# Fitting a minibinder to a Thermococcus ferredoxin

How does a small protein grip a surface that is both oily and charged? Covering hydrophobic side chains is generally favorable, but covering a charge strips away its water, a cost that needs repaying. The target here, a 4Fe-4S iron-sulfur-binding ferredoxin from Thermococcus, poses this problem with a site where leucines, prolines and tyrosines lie among acidic and basic residues.

Target sequence: MDIKALKSSIWGREGISVLEVEKCIGCGLCAEACPFNAITIVNDSTRRITFEPEKCGSCGFECNEACPLGAIRGIPDGMTLTFEFARCRACGRKLPYTVKEAEYMASKLREAGEDDTLVYLCDDCKRKRIFDVARSYEAYVR

Starting minibinder, 77 residues: NRYRELFEEIMKYDSPREAFKFGEALLAKNLSPEERKRLEEFNIEFMKRILRGIMEMSKEETKRILREVGAKYFGLN

Predicted complex (target, then binder):
């Protein structure tokens, strides 16, 4: 029995999705983890993540283990998901993560009682903010 | 020990974004309450450090920060 056929049989295809799209933040770690390149990413104006279960082989379900949201169980259904990149709130530059990734990071910081504003700034604007705070503190103390 | 195993899994990732996300994925593992709390603290401190720095930092800088936070929160050398 082909391992792909066995995996499909075990997980079932009776209209039950094994990819919980609402949980996906578009981070792409599942693509990095897949040993058969059955999950691919294209980054241009958006991030698109394509799941191709027909390319699955004998694996340890690395994509399931790599997902921080638990969005994948078993062999994911074939589909393409599209994610908008977050934008710097000071200058509008595209950030290297999706809007949903930014929201995830920000919520984790808020839950820990930490400031979340740097999540929404590009590296240049973060440096400007940190520098301006440091100079203001030095001026006040002097 | 268990914290070294978790740490070594995170260390497989070269960029700070990937390392943070994988640290978060490890929270779904069967962990004791103490292990979960320490991993949560590790993940948050690592994120705070990469946010204060440059998200596009080098592989070497990423590993350095991971080792510093691992020493503090996992007791690793």
């Amino acid at each position: 029995m082909d391992i792909k056929a066995l995996k499909s049989s075990i997980w079932g295809r009776e209209g039950i999705s094994v990819l919980e799209v609402e949980k996906c933040i578009g981070c792409g770690l599942c693509a990095e983890a897949c040993p058969f390149n059955a999950i691919t990413i294209v980054n241009d104006s958006t991030r698109r993540i394509t799941f191709e279960p027909e390319k699955c082989g004998s694996c340890g379900f690395e994509c399931n283990e790599a997902c921080p949201l638990g969005a994948i169980r078993g062999i994911p259904d074939g589909m393409t998901l599209t994610f908008e990149f977050a934008r710097c709130r000071a200058c509008g530059r595209k950030l290297p993560y999706t809007v949903k990734e930014a929201e995830y990071m920000a919520s984790k910081l808020r839950e820990a009682g930490e400031d979340d504003t740097l999540v929404y700034l590009c590296d240049d604007c973060k440096r400007k903010r940190i520098f301006d705070v440091a100079r203001s503190y030095e001026a006040y103390v002097r | 020990n268990r914290y070294r195993e978790l740490f070594e899994e995170i260390m497989k990732y070269d960029s700070p974004r990937e390392a943070f996300k994988f640290g978060e994925a490890l929270l779904a593992k069967n962990l004791s309450p103490e292990e979960r709390k320490r991993l949560e603290e590790f993940n948050i401190e690592f994120m705070k450090r990469i946010l204060r720095g440059i998200m596009e930092m080098s592989k070497e800088e990423t590993k350095r920060i991971l080792r510093e936070v691992g020493a503090k929160y996992f007791g690793l050398n």

The binder meets the target mainly through helix 2, helix 3 and their neighboring loops. All structures and binding effects described here are computed, not measured. Each trial mutates the current lead, initially the starting design, and its mutations carry forward only if the variant takes over that role.

## Helix 2 and the flanking loops

What does Y13→K + A19→I do? The pair is predicted to impair binding. The binder's Y13, in a loop, rests against target L29 and E32, while its A19, in helix 2, has no steady partner. The variant cannot be placed on the target with confidence, so its contacts are unknown. Losing the aromatic ring may matter, but either mutation could be responsible.

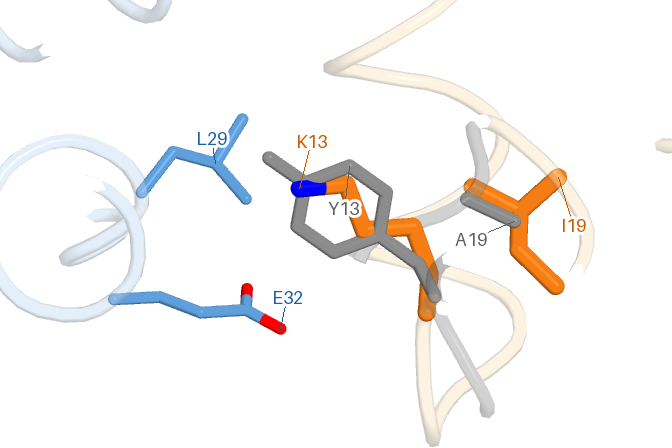
Y13→K + A19→I near target L29 and E32, with old side chains in gray, new ones in orange and target residues in blue. Dashes in these pictures mark polar contacts in a single prediction; some don't hold up in repeat predictions, and the text doesn't count them.

How does A25→T + I54→V fare? Predicted binding stays about the same, and the starting design remains the current lead. On helix 2, T25 keeps alanine's contacts with target A66 and P68, adds C67 and hydrogen-bonds to the A66 backbone. In the loop after helix 3, V54 touches target D123 as isoleucine does. The new hydrogen bond may only repay the cost of taking a hydroxyl out of water, or the two mutations may offset each other.

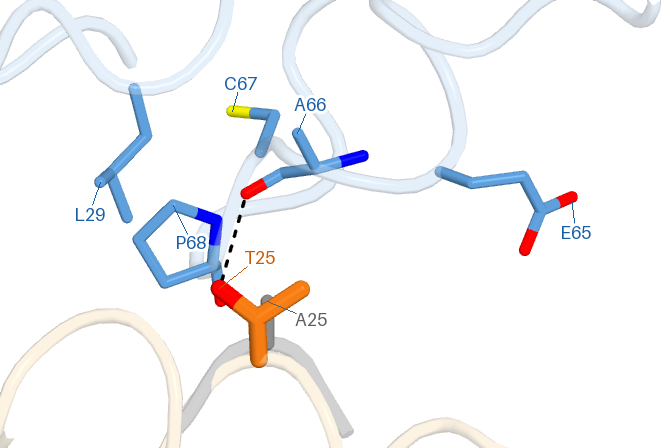
A25→T beside target L29, E65, A66, C67 and P68.

What about M55→F, in the loop after helix 3? It is expected to enhance affinity, and this variant becomes the current lead. Like methionine, F55 lies against target Y97 and makes a backbone hydrogen bond to D123, but it also reaches M105. A broad, rigid ring plausibly covers this hydrophobic patch better than a flexible chain. Elsewhere, binder K21 loses contact with target I25.

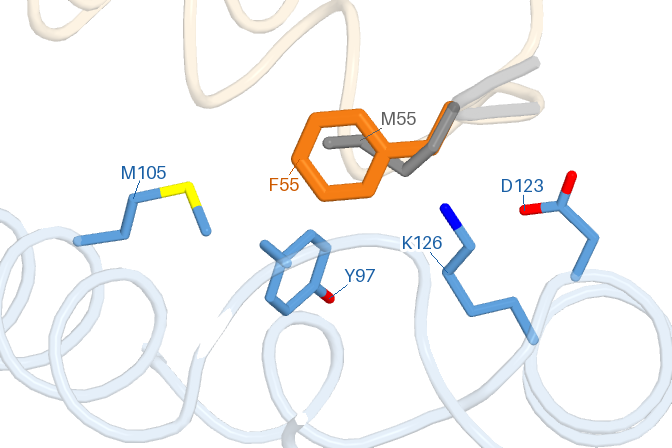
M55→F with target Y97, M105, D123 and K126.

What happens with E24→Q, on helix 2? Expected affinity drops sharply. The binder's E24 leans on target Y104, hydrogen-bonds to it and forms a salt bridge with K108. Glutamine has nearly the same shape and can still hydrogen-bond, which points to the negative charge as the missing ingredient. No reliable model of the new complex is available to confirm this.

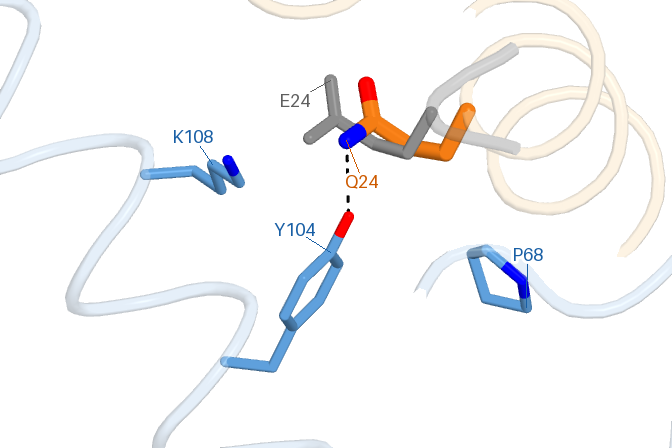
E24→Q near target P68, Y104 and K108.

Where does K21→A + E24→L leave the design? The combination is predicted to impair binding severely. In the current lead, K21 runs along target C27 and L29 and pairs with E101, while binder E24 pairs with target K108. Neither replacement can form a salt bridge, and alanine offers little surface in exchange. The variant's placement is uncertain, and the loss cannot be divided between the mutations.

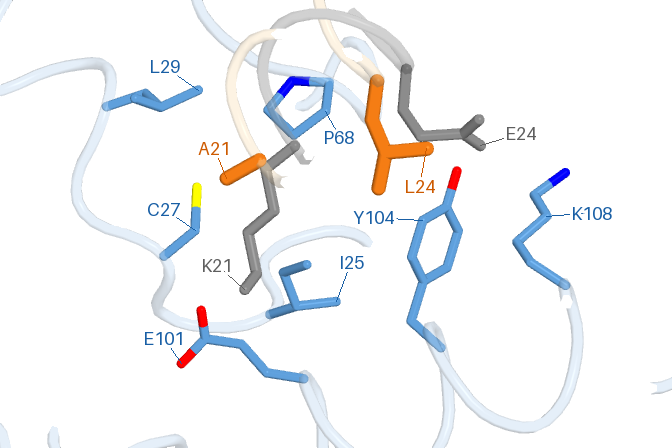
K21→A + E24→L among target residues including C27, L29, E101, Y104 and K108.

## Around the target's M105 and D123

What comes of M47→L + I54→G? Together they are predicted to improve binding greatly, and both join F55 in the current lead. On helix 3, L47 meets the same target residues as methionine, M105 and L109. Binder I54 lies against target D123 and R127, whereas G54 only grazes D123 and K126. These contacts do not explain the gain. Leucine may lose less freedom on binding, or glycine may let the loop relax, but neither is tested alone.

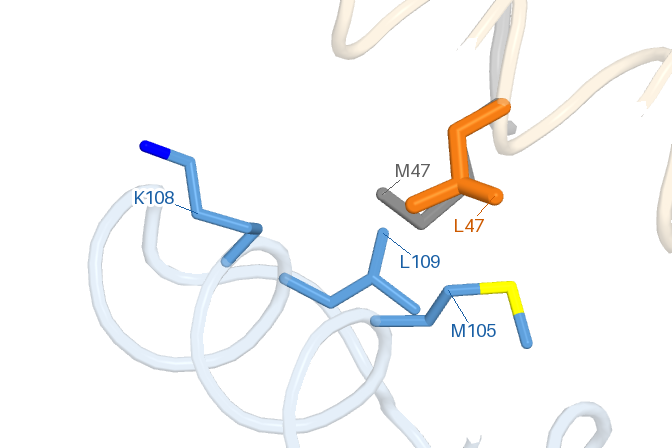
M47→L beside target M105, K108 and L109.

Does K21→R make a difference? Yes, it is expected to reduce affinity. Arginine retains lysine's contact with target C27 and its salt bridge to E101, but no longer nestles against that glutamate. Binder A25 meanwhile picks up target P68. Since the charge is unchanged, the likely issue is how arginine's wide, polar tip fits here.

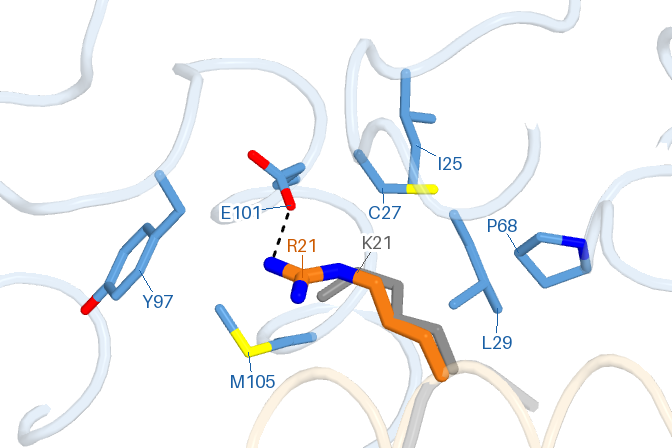
K21→R surrounded by target residues including C27, P68 and E101.

How does the loop take F55→I? Expected affinity is essentially unchanged, so F55 stays. In the current lead, the ring touches target L95, P96, Y97, C122, D123 and K126. Isoleucine keeps just P96, Y97 and the backbone hydrogen bond to D123. Shifts elsewhere may compensate: binder R17 hydrogen-bonds to the target's P96 backbone, and binder F20 reaches target M105.

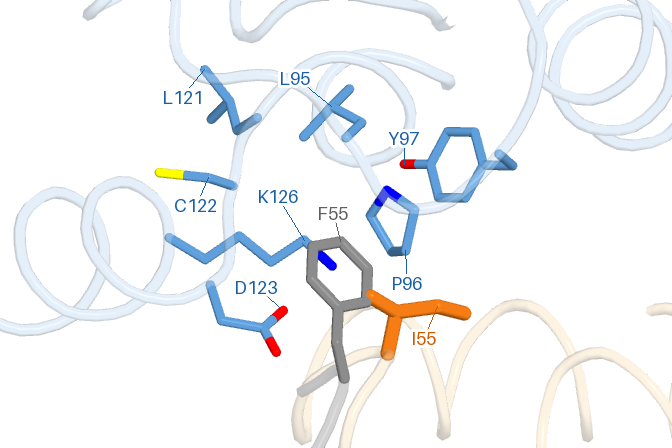
F55→I with target residues including P96, Y97 and D123.

## On and off the binding face

What is the effect of A19→I + R64→K, in helices 2 and 4? The pair is predicted to impair binding greatly. Neither position has a steady target contact before or after. Elsewhere, like charges draw close, with binder R17 near target R47 and binder E56 near target D123. A disturbance of the binder's own packing could be the cause. A19→I also appears in the first trial, which makes it a suspect without isolating it.

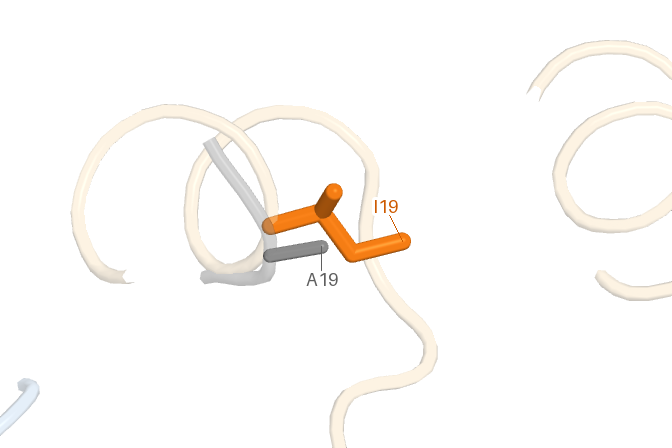
A19→I, with no target residue close enough to be drawn.

And E24→I? It is expected to reduce affinity substantially. Isoleucine touches target P68 and Y104 but gives up the hydrogen bond to Y104 and the salt bridge to K108. Its helix 2 neighbors also loosen, as E18, F20 and F22 lose target L29, Y104 and A66, respectively. Taken with the glutamine result, this suggests that neither neutral polarity nor hydrophobic bulk replaces the carboxylate.

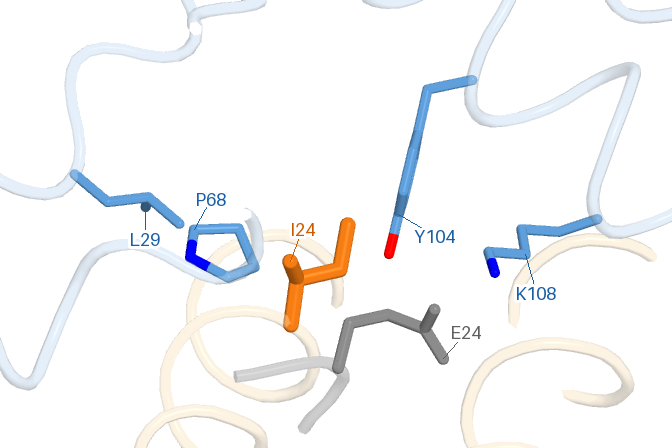
E24→I near target L29, P68, Y104 and K108.

## Along helix 3

What does K48→R bring? The swap is predicted to impair binding. The binder's lysine lies against target E114 and forms a salt bridge with it, while arginine hardly makes contact. A positive charge apparently helps here only if the side chain can deliver it to its partner.

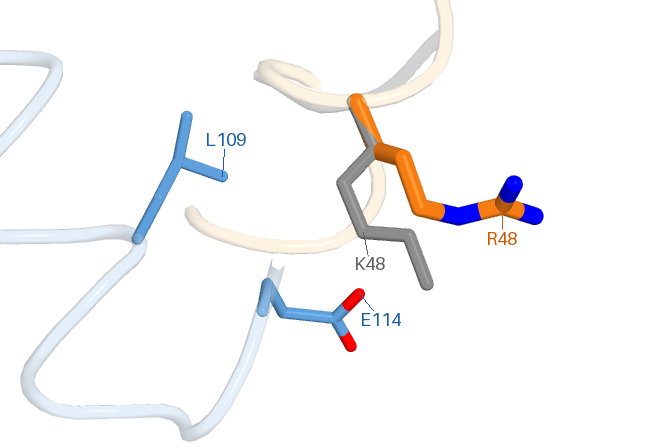
K48→R beside target L109 and E114.

How about L51→V, a turn further along? Predicted binding holds about level, and the current lead keeps leucine. Both side chains touch target V119, and valine also meets L118. The hydrogen bond to target K126 comes from the binder's backbone and survives. A smaller aliphatic residue seems adequate, although new interactions of binder R17 with target P96, E101 and M105 could mask a cost.

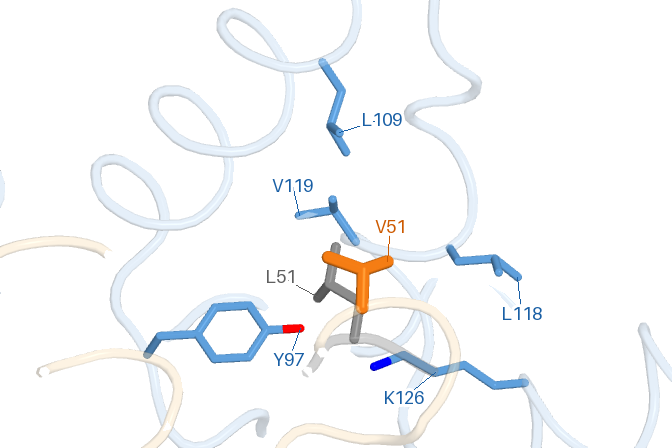
L51→V with target Y97, L109, L118, V119 and K126.

## Where helix 2 meets the target's P68

What follows from A25→I? Expected affinity falls steeply. The binder's alanine sits against target A66, and isoleucine reaches P68 as well. However, binder Y13 and F22 both lose target L29, and binder R17 leaves target P96. The larger side chain may wedge the surfaces apart, gaining a local contact at its neighbors' expense.

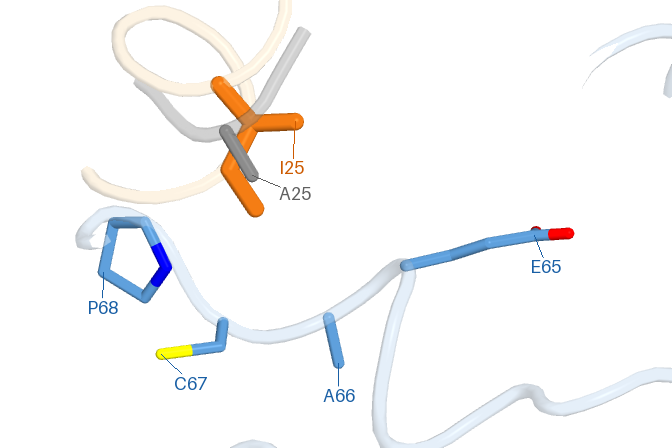
A25→I next to target E65, A66, C67 and P68.

How does the design respond to K21→F? This mutation is predicted to improve binding and enters the current lead. Lysine touches target C27 and pairs with E101. Phenylalanine forfeits the salt bridge but stays against both residues and spreads across I25, L29, P68, Y104 and M105. Binder R17 now pairs with target E101 and hydrogen-bonds to the C27 backbone. The ring appears to fill a largely hydrophobic hollow while a neighbor looks after the charge, outweighing losses that include binder F55's backbone hydrogen bond to target D123.

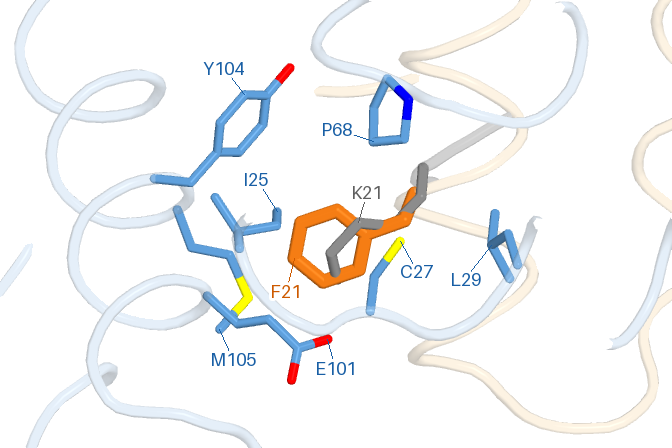
K21→F among target I25, C27, L29, P68, E101, Y104 and M105.

What does A25→Y do? It is expected to reduce affinity by a wide margin. Tyrosine keeps alanine's contacts with target A66 and P68, and it also touches E65 and hydrogen-bonds to its backbone. Binder F22, though, loses target A66. As with isoleucine, the likeliest reading is too much bulk for a narrow gap.

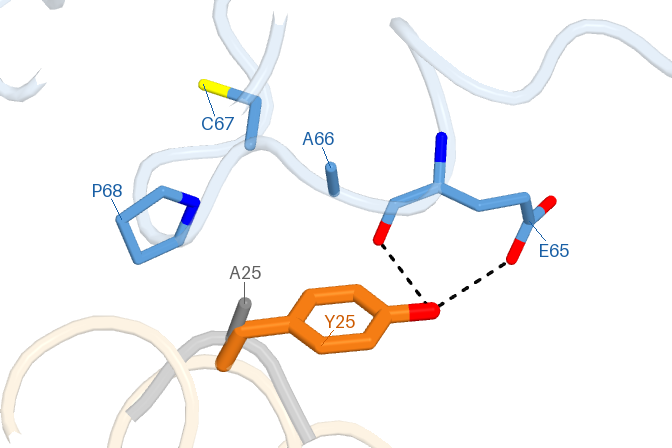
A25→Y beside target E65, A66, C67 and P68.

What is the result of F21→Y + L51→W? The pair is predicted to impair binding, so the current lead stands. Y21 gains a hydrogen bond to target E101 but loses phenylalanine's contacts with L29 and M105. W51 adds target L109 to L118 and V119, yet drops the backbone hydrogen bond to K126. Either trade could account for the decline.

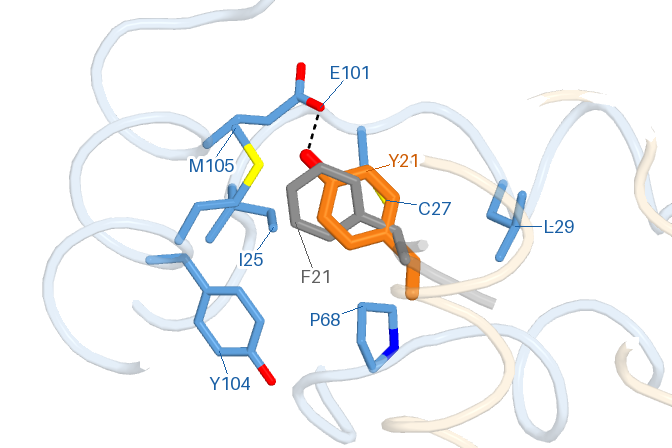
F21→Y with target I25, C27, L29, P68, E101, Y104 and M105.

## The interface as a whole

The best design overall carries K21→F + M47→L + I54→G + M55→F. It is predicted to bind far better than the starting design, and its interface is modelled with confidence.

Its sequence: NRYRELFEEIMKYDSPREAFFFGEALLAKNLSPEERKRLEEFNIEFLKRILRGGFEMSKEETKRILREVGAKYFGLN

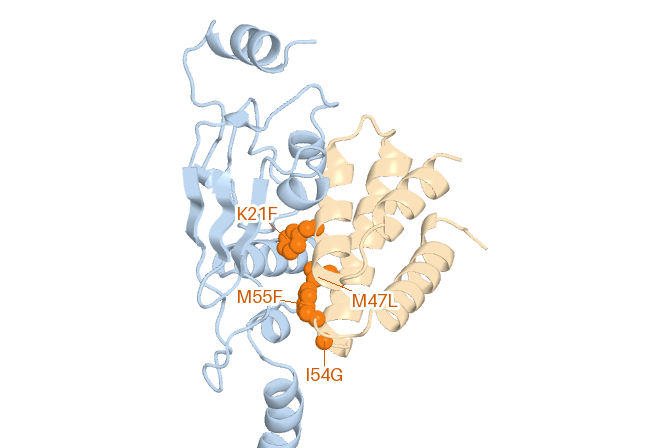
The whole final complex, with the target in pale blue, the binder in pale orange and side chains that differ from the start as orange spheres.

On binder helix 2, the predictions favor phenylalanine at 21, in the hollow lined by target I25, L29, P68, Y104 and M105, with the binder's F20 and F22 alongside and its R17 pairing with target E101. They strongly favor glutamate at 24, facing target Y104 and K108. Binder position 25 does best small: alanine fits and threonine is tolerated in a paired trial, but isoleucine and tyrosine are costly.

On helix 3 and the following loop, they favor lysine at 48 for target E114, a modest aliphatic residue at 51, and a hydrophobic one at 55, where phenylalanine and isoleucine do about equally well. The binder's L47 and G54 are supported only as a pair.

The predictions argue against removing the charge at binder position 24, crowding 25, or treating arginine as interchangeable with lysine at 21 and 48. They also counsel care away from the target, since both variants with isoleucine at 19 are expected to bind more weakly.